Redesigning a Minibinder for an Enterobacterales Immunity Protein

The target was immunity protein 50 of a polymorphic toxin system, from Enterobacterales; the sequence used may be one domain of it. Immunity proteins protect a bacterium from toxins made by itself or its kin.

Target sequence: MNIIIDTVVKEYDNVTIDIDGYVPIDIKLVDSKGNPPLYWRVGDGSKSLLELAVLPENGFLSAITLVMMDANSIHKVGNNQVELSCEESGLPIVNLDLWKDSANNDFSQRFIDNFNCDMQVYISEDTILIKIIESDNVNWIHCGGGFYLGLNEEKNITHLLINSLTQVDITNFTESVC

The binder was a minibinder of 64 residues.

Starting binder sequence: MEKFKKLKKELFEEAKEDGANYEVLMEIWTALRILRDEGEIIATDEEFKKEFFKGVKEVIEENK

The two are predicted to dock like this:
């Protein structure tokens, strides 16, 4: 159901973030090298869809795409001040067990879907925060550039934070989700 | 790329009839993702995404 982050590869910072008015959010961490990625997809099953791509060879979090978002779940706020006081830094490594057939350790599924999440998006002048699930405590991983991944105590993904965005980026996002 | 654009057009014709229904758009995204990943259509990840979202915008504009 939910994916788990095992650890991070330190000293990694090759993240690109594209908000171009067509794709609402397109984050790339690592290029695929020939084998198709594994995917975790999350949303509410009716209006919102977030897709994470994971490399089957090593569990590297490869890409994140916000495919669809309910405009009514997007909120303008004055500031997205989150406490980033206890963060790790590096490329997240995803636990691959969710996609594996337990009998032979082969991948039996390409897509794992969790469509029970009522995602909410909070936009400030230079940030976008995506809340995937509620969490009392969030442990942040700095994945590179302005991109942060928020985890709960079980190391499930609960939040995405993008900071250091321009006004053009914010405008493009707003136009792509209408 | 010509094969991809023809397939995309055929898939999005149904979406136009259904008024940009989430379930139909989700099915199109999934199908195109699988076909590109398996090599049945030739496009970069960026090209695939751009063409999908252009199709979504066209459906939305036609159903206003």
């Amino acid at each position: 159901m939910n994916i788990i982050i095992d650890t991070v590869v330190k000293e990694y910072d090759n993240v690109t973030i594209d908000i171009d008015g067509y794709v609402p959010i397109d984050i790339k961490l690592v290029d695929s090298k020939g084998n198709p990625p594994l995917y975790w997809r999350v949303g509410d099953g009716s209006k919102s869809l977030l897709e994470l791509a994971v490399l089957p060879e090593n569990g590297f979090l490869s890409a994140i795409t916000l495919v669809m978002m309910d405009a009514n779940s997007i909120h303008k706020v004055g500031n997205n001040q989150v406490e980033l006081s206890c963060e790790e830094s590096g490329l997240p490594i995803v636990n691959l067990d969710l996609w594996k057939d337990s009998a032979n350790n082969d991948f039996s599924q390409r897509f794992i879907d969790n469509f029970n999440c009522d995602m909410q998006v909070y936009i400030s002048e230079d940030t976008i925060l995506i809340k995937i699930i509620e969490s009392d405590n969030v442990n942040w991983i700095h994945c590179g550039g302005g991109f942060y991944l928020g985890l709960n105590e079980e190391k499930n993904i609960t939040h995405l934070l993008i900071n250091s965005l321009t006004q053009v980026d914010i405008t493009n996002f707003t136009e792509s989700v209408c | 790329m010509e094969k991809f654009k023809k397939l995309k057009k055929e898939l999005f014709e149904e979406a136009k009839e259904d008024g940009a229904n989430y379930e139909v758009l989700m099915e199109i995204w999934t199908a195109l993702r699988i076909l590109r990943d398996e090599g049945e259509i030739i496009a970069t990840d960026e090209e695939f995404k751009k063409e999908f979202f252009k199709g979504v915008k066209e459906v939305i504009e036609e159903n206003k």

Every structure and every effect on binding described here was computed from models, and none has been tested at the bench.

The site on the target is a patch of strands edged by loops. Its strands offer greasy residues (Leu49, Val67, Met68, Phe111) beside charged ones (Asp26, Lys28, Arg41, Glu51). The loops add Tyr22 to Pro24, the stretch from Gly45 to Ser48, Arg110 and Phe115. The binder met this patch with its second and third helices. In the starting model, binder Trp29 and Arg33 both engaged target Glu51, binder Lys49 paired with target Asp26, and binder Phe53 lay against target Tyr22, Val23, Pro24 and Val67. In each trial below, substitutions were made in the best design so far and the result was compared with it.

Trial 1. Think of Tyr22Gln/Ile34His, both on helix 2, as a downgrade to predicted binding; the starting design remained the best. Binder Tyr22 had packed across target Gly45 to Leu49 and Met68, with a hydrogen bond to the backbone of Ser48. Gln22 kept only Lys47 and Met68, and bonded to the backbone of Lys47 instead. His34 still touched Phe111, as Ile34 had. The smaller contact area of Gln22 may have contributed, but the two substitutions were not separated.

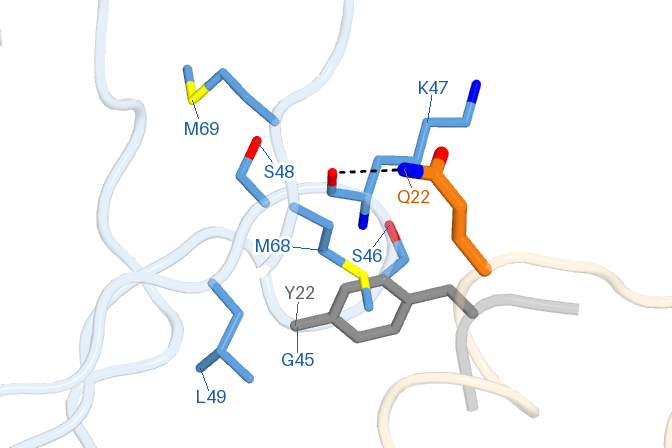
Close-up of Tyr22Gln, with the old side chain in gray, the new one in orange and target residues Gly45 to Leu49, Met68 and Met69 in blue. Each close-up shows one of several predicted models, with close polar atoms joined by dashes; the text follows the consensus of the predictions, so the two can differ.

Trial 2. It was through Arg33Lys, on helix 2, that the binder was modified, and its predicted affinity for the target fell; the starting design stayed in place. Arg33 had packed on target Tyr39 and Phe111 while forming a salt bridge with Glu51. Lys33 kept the salt bridge and Tyr39 but lost Phe111. Charge alone was therefore probably not enough, and arginine's broader, flatter end group may suit the aromatic neighbors better. Binder Tyr22 also lost some of its contacts in this model.

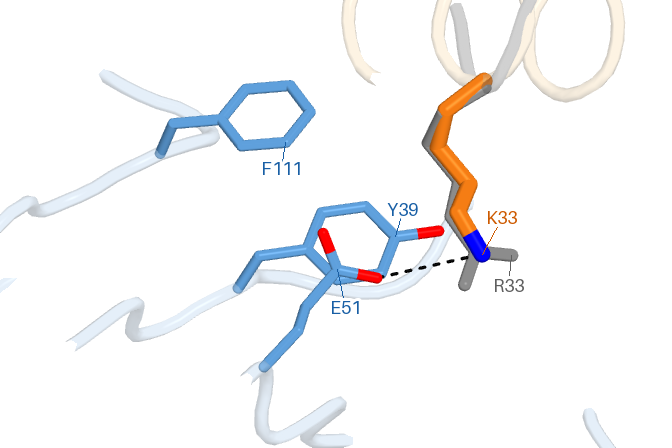
Close-up of Arg33Lys beside target residues Tyr39, Glu51 and Phe111.

Trial 3. For the Glu27Gln/Thr30Ile variant, the interface with the target was predicted to bind better, and it became the best design so far. Both positions lie on helix 2. Glu27 had made no steady contact, and Gln27 only grazed target Gly45. Thr30 had bonded to Arg41 and packed on Phe111; Ile30 packed on Arg41 and Phe115. The greasier side chain may suit Phe115, though the pair was not split. Nearby, binder Glu23 gained a backbone-to-backbone hydrogen bond with Ser46, while binder Tyr22 gave up several contacts.

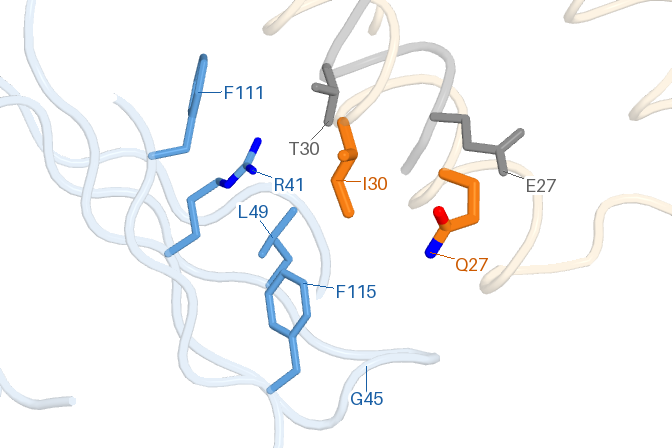
Close-up of Thr30Ile and Glu27Gln with target residues Arg41, Gly45, Leu49, Phe111 and Phe115.

Trial 4. The Glu46Thr/Lys49Gln variant was dropped, since it was predicted to bind the target far worse. On helix 3, Glu46 had formed a salt bridge with target Lys28, and Lys49 had formed one with Asp26 plus a hydrogen bond to Thr65. The model gave no dependable placement for the variant, so its new contacts cannot be read. Both replacements are uncharged, so neither salt bridge could survive, which is a likely reason for the loss. Which substitution mattered more is unknown.

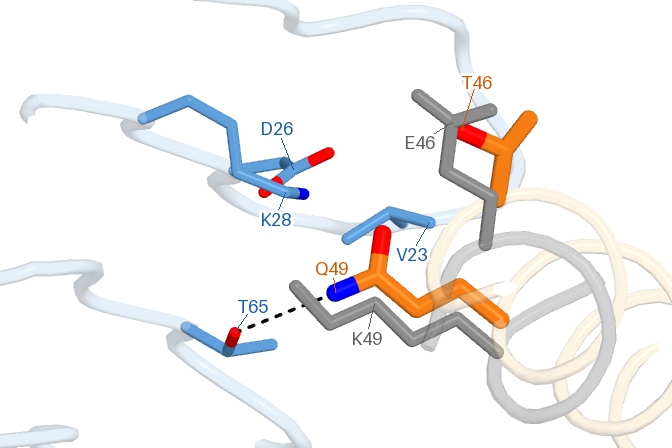
Close-up of Lys49Gln and Glu46Thr with target residues Val23, Asp26, Lys28 and Thr65.

Trial 5. Record for Arg33Leu/Asp45Glu. Predicted outcome: a large loss of affinity, with the trial 3 design kept. Arg33 had held target Glu51 by charge and packed on Tyr39 and Phe111; Asp45, on helix 3, had only a marginal contact with Tyr39. No trustworthy pose emerged for the variant. Leucine can pack but cannot pair with Glu51, a plausible cause, although Asp45Glu came with it.

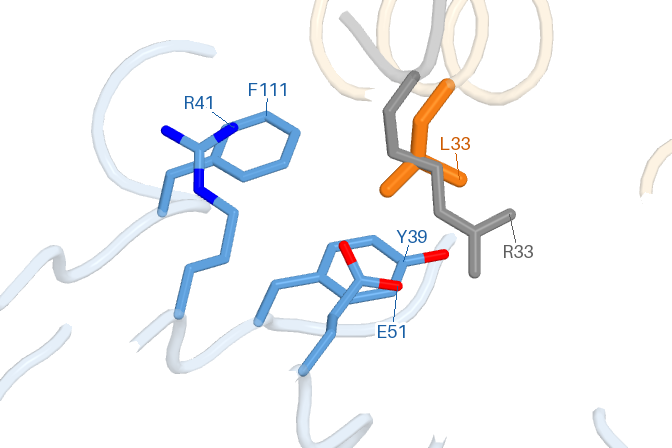
Close-up of Arg33Leu with target residues Tyr39, Arg41, Glu51 and Phe111.

Trial 6. Think of Asp37Glu/Phe53Lys as a severe downgrade to predicted binding; the best design so far was unchanged. Asp37, near the end of helix 2, had formed a salt bridge with target Arg110 and packed on Phe111. Phe53, on helix 3, had covered target Tyr22, Val23, Pro24 and Val67. The variant's modeled position was too uncertain to show what replaced these contacts. Putting a charged lysine where an aromatic ring had met a mostly greasy pocket is the likelier problem, but this trial alone could not prove it.

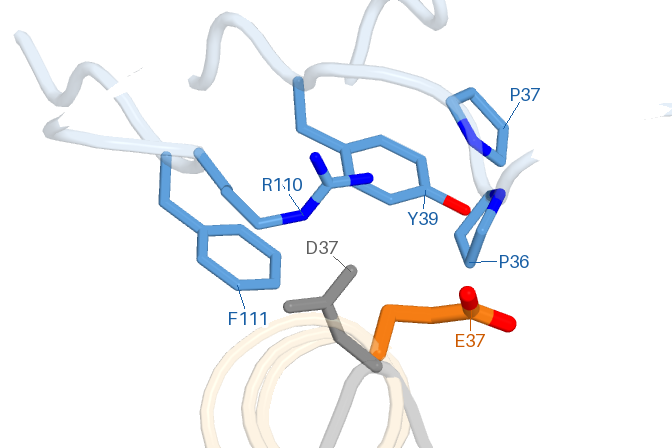
Close-up of Asp37Glu, with the variant laid onto the earlier design's pose, and target residues Pro36, Pro37, Tyr39, Arg110 and Phe111.

Trial 7. It was through Met26Lys that the binder was modified, and its predicted affinity for the target fell sharply; the substitution was not kept. Met26, in the middle of helix 2, had packed along target Gly45 to Leu49 and on Met68. Lys26 kept Leu49 and Met68 and gained a hydrogen bond to the backbone of Gly45, but lost its packing on the rest. The new bond evidently did not compensate, perhaps because a charged side chain sits poorly against Leu49 and Met68.

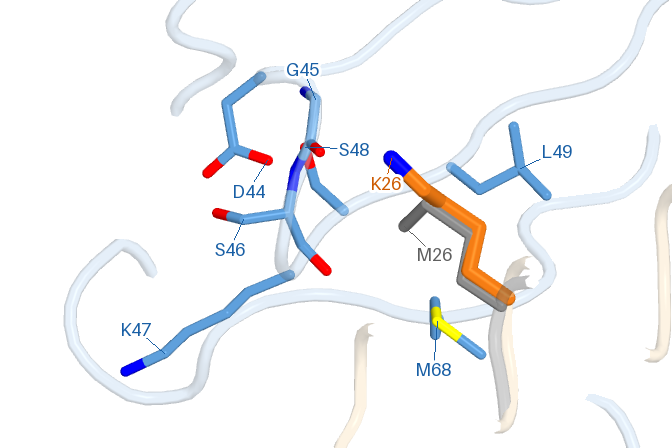
Close-up of Met26Lys with target residues Asp44 to Leu49 and Met68.

Trial 8. For the Arg33Tyr/Asp45Ala variant, the interface with the target was predicted to bind far worse, so the best design so far stood. Arg33 had again supplied the salt bridge to target Glu51 and the packing on Tyr39 and Phe111, while Asp45 had barely met Tyr39. The variant had no reliable modeled pose. Tyrosine offers an aromatic ring but no positive charge for Glu51, which may explain the loss; Asp45Ala cannot be ruled out as a contributor.

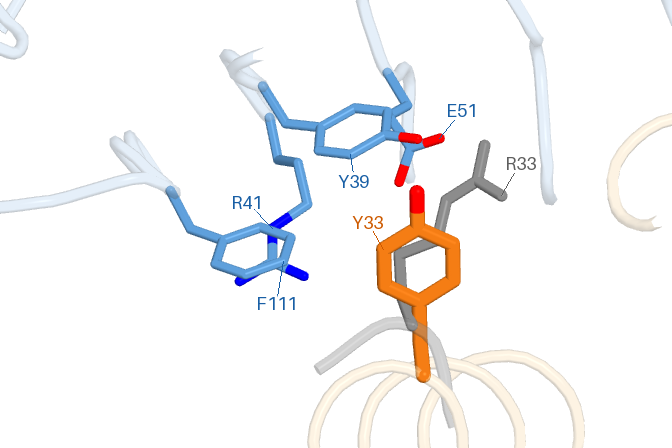
Close-up of Arg33Tyr, with the variant laid onto the earlier design's pose, and target residues Tyr39, Arg41, Glu51 and Phe111.

Trial 9. The Lys54Glu variant brought no gain and no loss in predicted binding, and was not carried forward. Lys54, on helix 3, had only grazed target Tyr22; Glu54 packed on it somewhat more firmly. Elsewhere, the binder's own Tyr22 lost its contact with target Met68. Reversing the charge mattered little here, presumably because no charged partner was in contact.

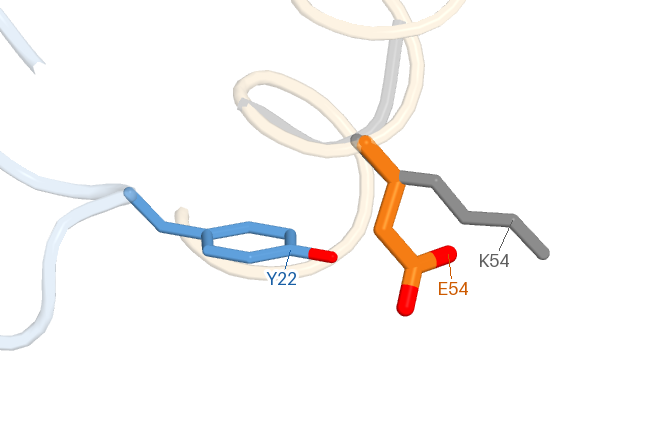
Close-up of Lys54Glu with target residue Tyr22.

Trial 10. Record for Asp37Glu. Predicted outcome: no real change in affinity, and Asp37 was retained. Asp37 had paired with target Arg110 and packed on Phe111. Glu37 gave up that salt bridge but bonded to Tyr39 and packed on Tyr39 and Phe111, an apparently even exchange. This trial used the same parent as trial 6, so the large loss there traces to Phe53Lys, or to the combination, rather than to Asp37Glu alone.

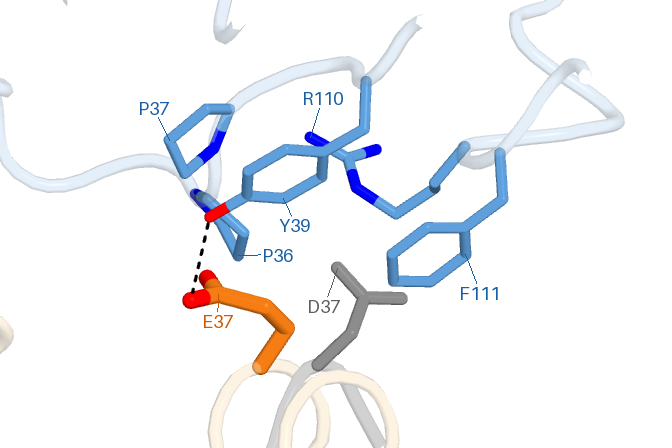
Close-up of Asp37Glu with target residues Pro36, Pro37, Tyr39, Arg110 and Phe111.

Trial 11. Think of Glu23Tyr/Asp37Glu as a heavy downgrade to predicted binding; the best design so far did not change. Glu23, on helix 2, had packed on target Ser46 and shared a backbone-to-backbone hydrogen bond with it. The variant could not be placed with confidence. Since Asp37Glu alone had been neutral, suspicion falls on Glu23Tyr or on the pairing. The bulk of tyrosine may not fit against this loop, but the contacts do not settle the matter.

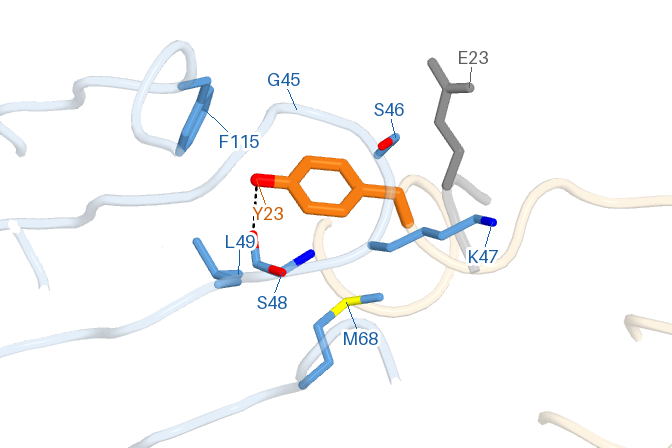
Close-up of Glu23Tyr with target residues Gly45 to Leu49, Met68 and Phe115.

Trial 12. It was through Met26Ile that the binder was modified, and its predicted affinity for the target rose; this became the best design so far. Ile26 kept Met26's packing on target Ser46, Lys47, Ser48, Leu49 and Met68, giving up only Gly45. Binder Phe52 also came to rest on Val67. A compact, greasy side chain seems to suit this spot, where charged lysine had failed.

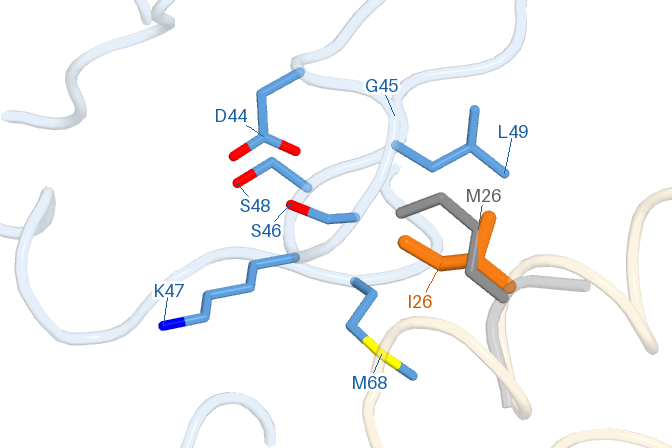
Close-up of Met26Ile with target residues Asp44 to Leu49 and Met68.

Trial 13. For the Leu25Val/Asp37His variant, the interface with the target was predicted to bind far worse, and the trial 12 design was kept. Leu25, on helix 2, had packed on target Met68, and Asp37 had paired with Arg110 while touching Phe111. No dependable pose was found for the variant. Histidine lacks the negative charge that Arg110 favors, and valine is smaller than leucine; either could have contributed.

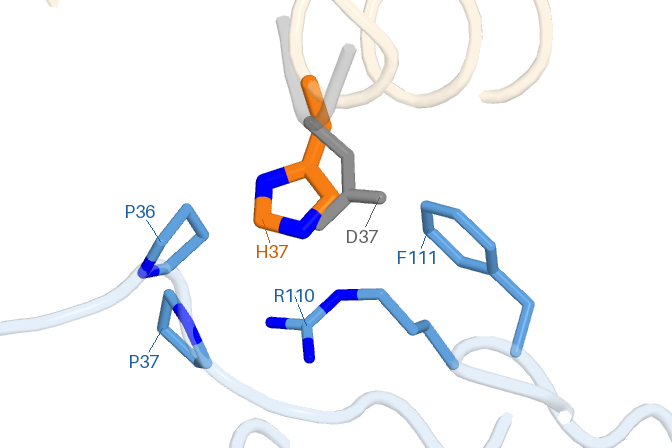
Close-up of Asp37His, with the variant laid onto the earlier design's pose, and target residues Pro36, Pro37, Arg110 and Phe111.

Trial 14. The Tyr22Asn/Glu46Asp variant was a keeper, predicted to bind the target better, and it became the best design so far. By this stage Tyr22 had packed only on target Lys47 and Met68. Asn22 held both and added a hydrogen bond to the backbone of Lys47. Asp46 preserved the salt bridge with Lys28, though it sat near the like charge of Asp26. Binder Lys49 regained its contacts with Thr65, while Phe52 lost Val67. The added polar contact may have helped, but the substitutions were not tested apart.

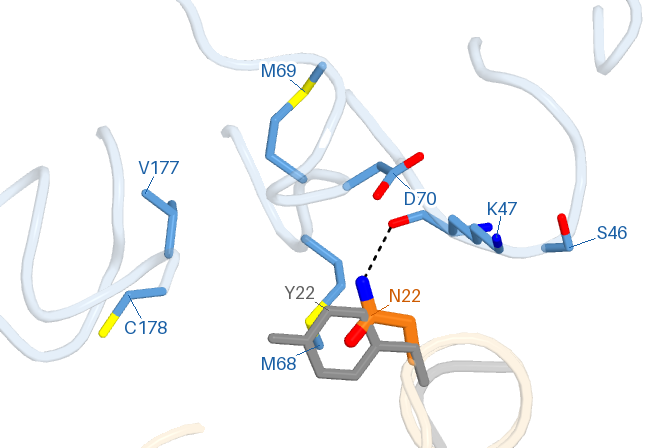
Close-up of Tyr22Asn with target residues Ser46, Lys47, Met68, Met69, Asp70, Val177 and Cys178.

Trial 15. Record for Ile42Glu. Predicted outcome: no appreciable change in affinity, and Ile42 stayed. This residue lies in a binder loop and made no steady contact with the target before or after. A position so removed from the interface would be expected to have little direct effect.

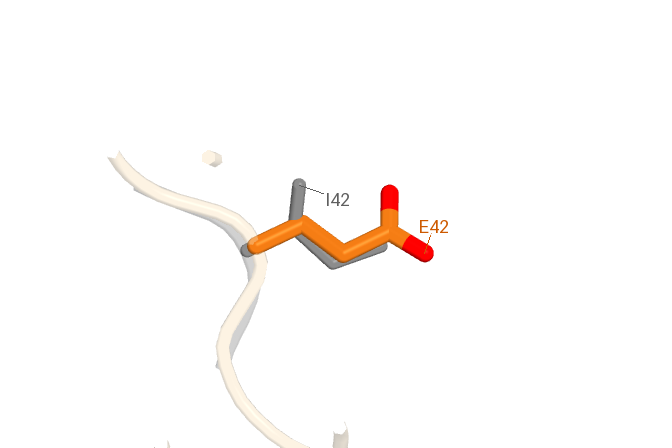
Close-up of Ile42Glu, with no target residue near enough to be drawn.

Trial 16. Think of Asn22Leu as a neutral substitution for predicted binding; Asn22 was retained. Leu22 lost the hydrogen bond to the backbone of target Lys47 but still packed on Lys47 and Met68. Greasy contact may have offset the missing bond, which suggests that the bond was helpful at most, not essential.

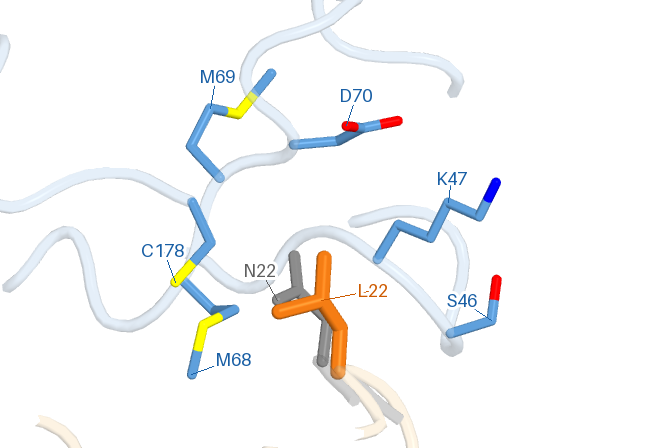
Close-up of Asn22Leu with target residues Ser46, Lys47, Met68, Met69, Asp70 and Cys178.

Trial 17. It was through Ile26Trp that the binder was modified, and its predicted affinity for the target fell steeply; Ile26 was kept. Trp26 gained target Gly45, Ser46 and Phe115 but lost Lys47 and Ser48. Around it, binder Leu25 lost Met68, Ile30 lost Phe115, and Lys57 lost its hydrogen bond to the backbone of Gly21. The large ring probably crowded its neighbors, so new contacts came at the expense of established ones.

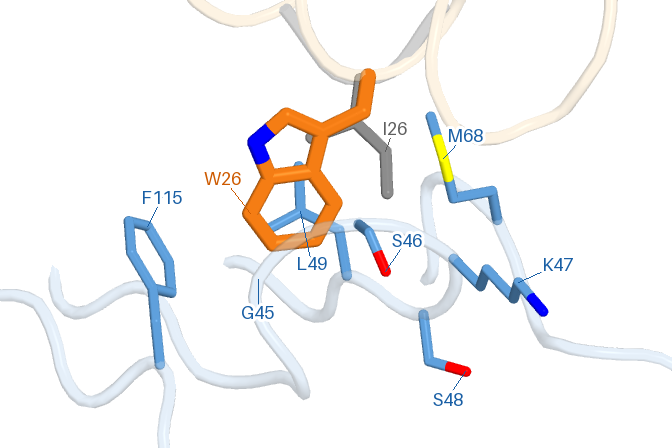
Close-up of Ile26Trp with target residues Gly45 to Leu49, Met68 and Phe115.

The best design overall was therefore the one from trial 14. It differed from the start by Tyr22Asn, Met26Ile, Glu27Gln, Thr30Ile and Glu46Asp, and was predicted to bind far better.

Final binder sequence: MEKFKKLKKELFEEAKEDGANNEVLIQIWIALRILRDEGEIIATDDEFKKEFFKGVKEVIEENK

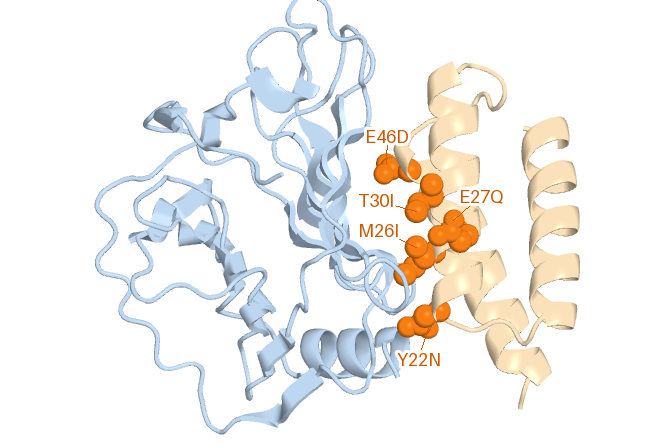
The whole final complex, with the target in pale blue, the binder in pale orange and the side chains that differ from the start as orange spheres.

What this target wants from a binder, as far as the predictions show, is a greasy center framed by matched charges. Position 26 is the clearest lesson: a compact, greasy isoleucine was favored over methionine, while lysine and tryptophan were each strongly disfavored. Position 33 favored arginine, which met target Glu51, Tyr39 and Phe111 together; lysine alone was worse, and leucine and tyrosine failed in company with other changes. Isoleucine at 30 and a greasy aromatic at 53 also look favorable, though both were tested only in pairs.

Around the edge, the predictions favor an acid at 46 for target Lys28 and a lysine at 49 for Asp26, again from paired evidence. Position 37 accepted either acid, while histidine failed alongside another change. Position 22 was tolerant, with asparagine and leucine equivalent in the final setting. Positions 42 and 54 had little influence. Binder Trp29, which met Glu51 and Val67, was never varied, so its importance is only inferred. The main things to avoid are a charge or an oversized ring at 26, and the loss of charges that pair with the target.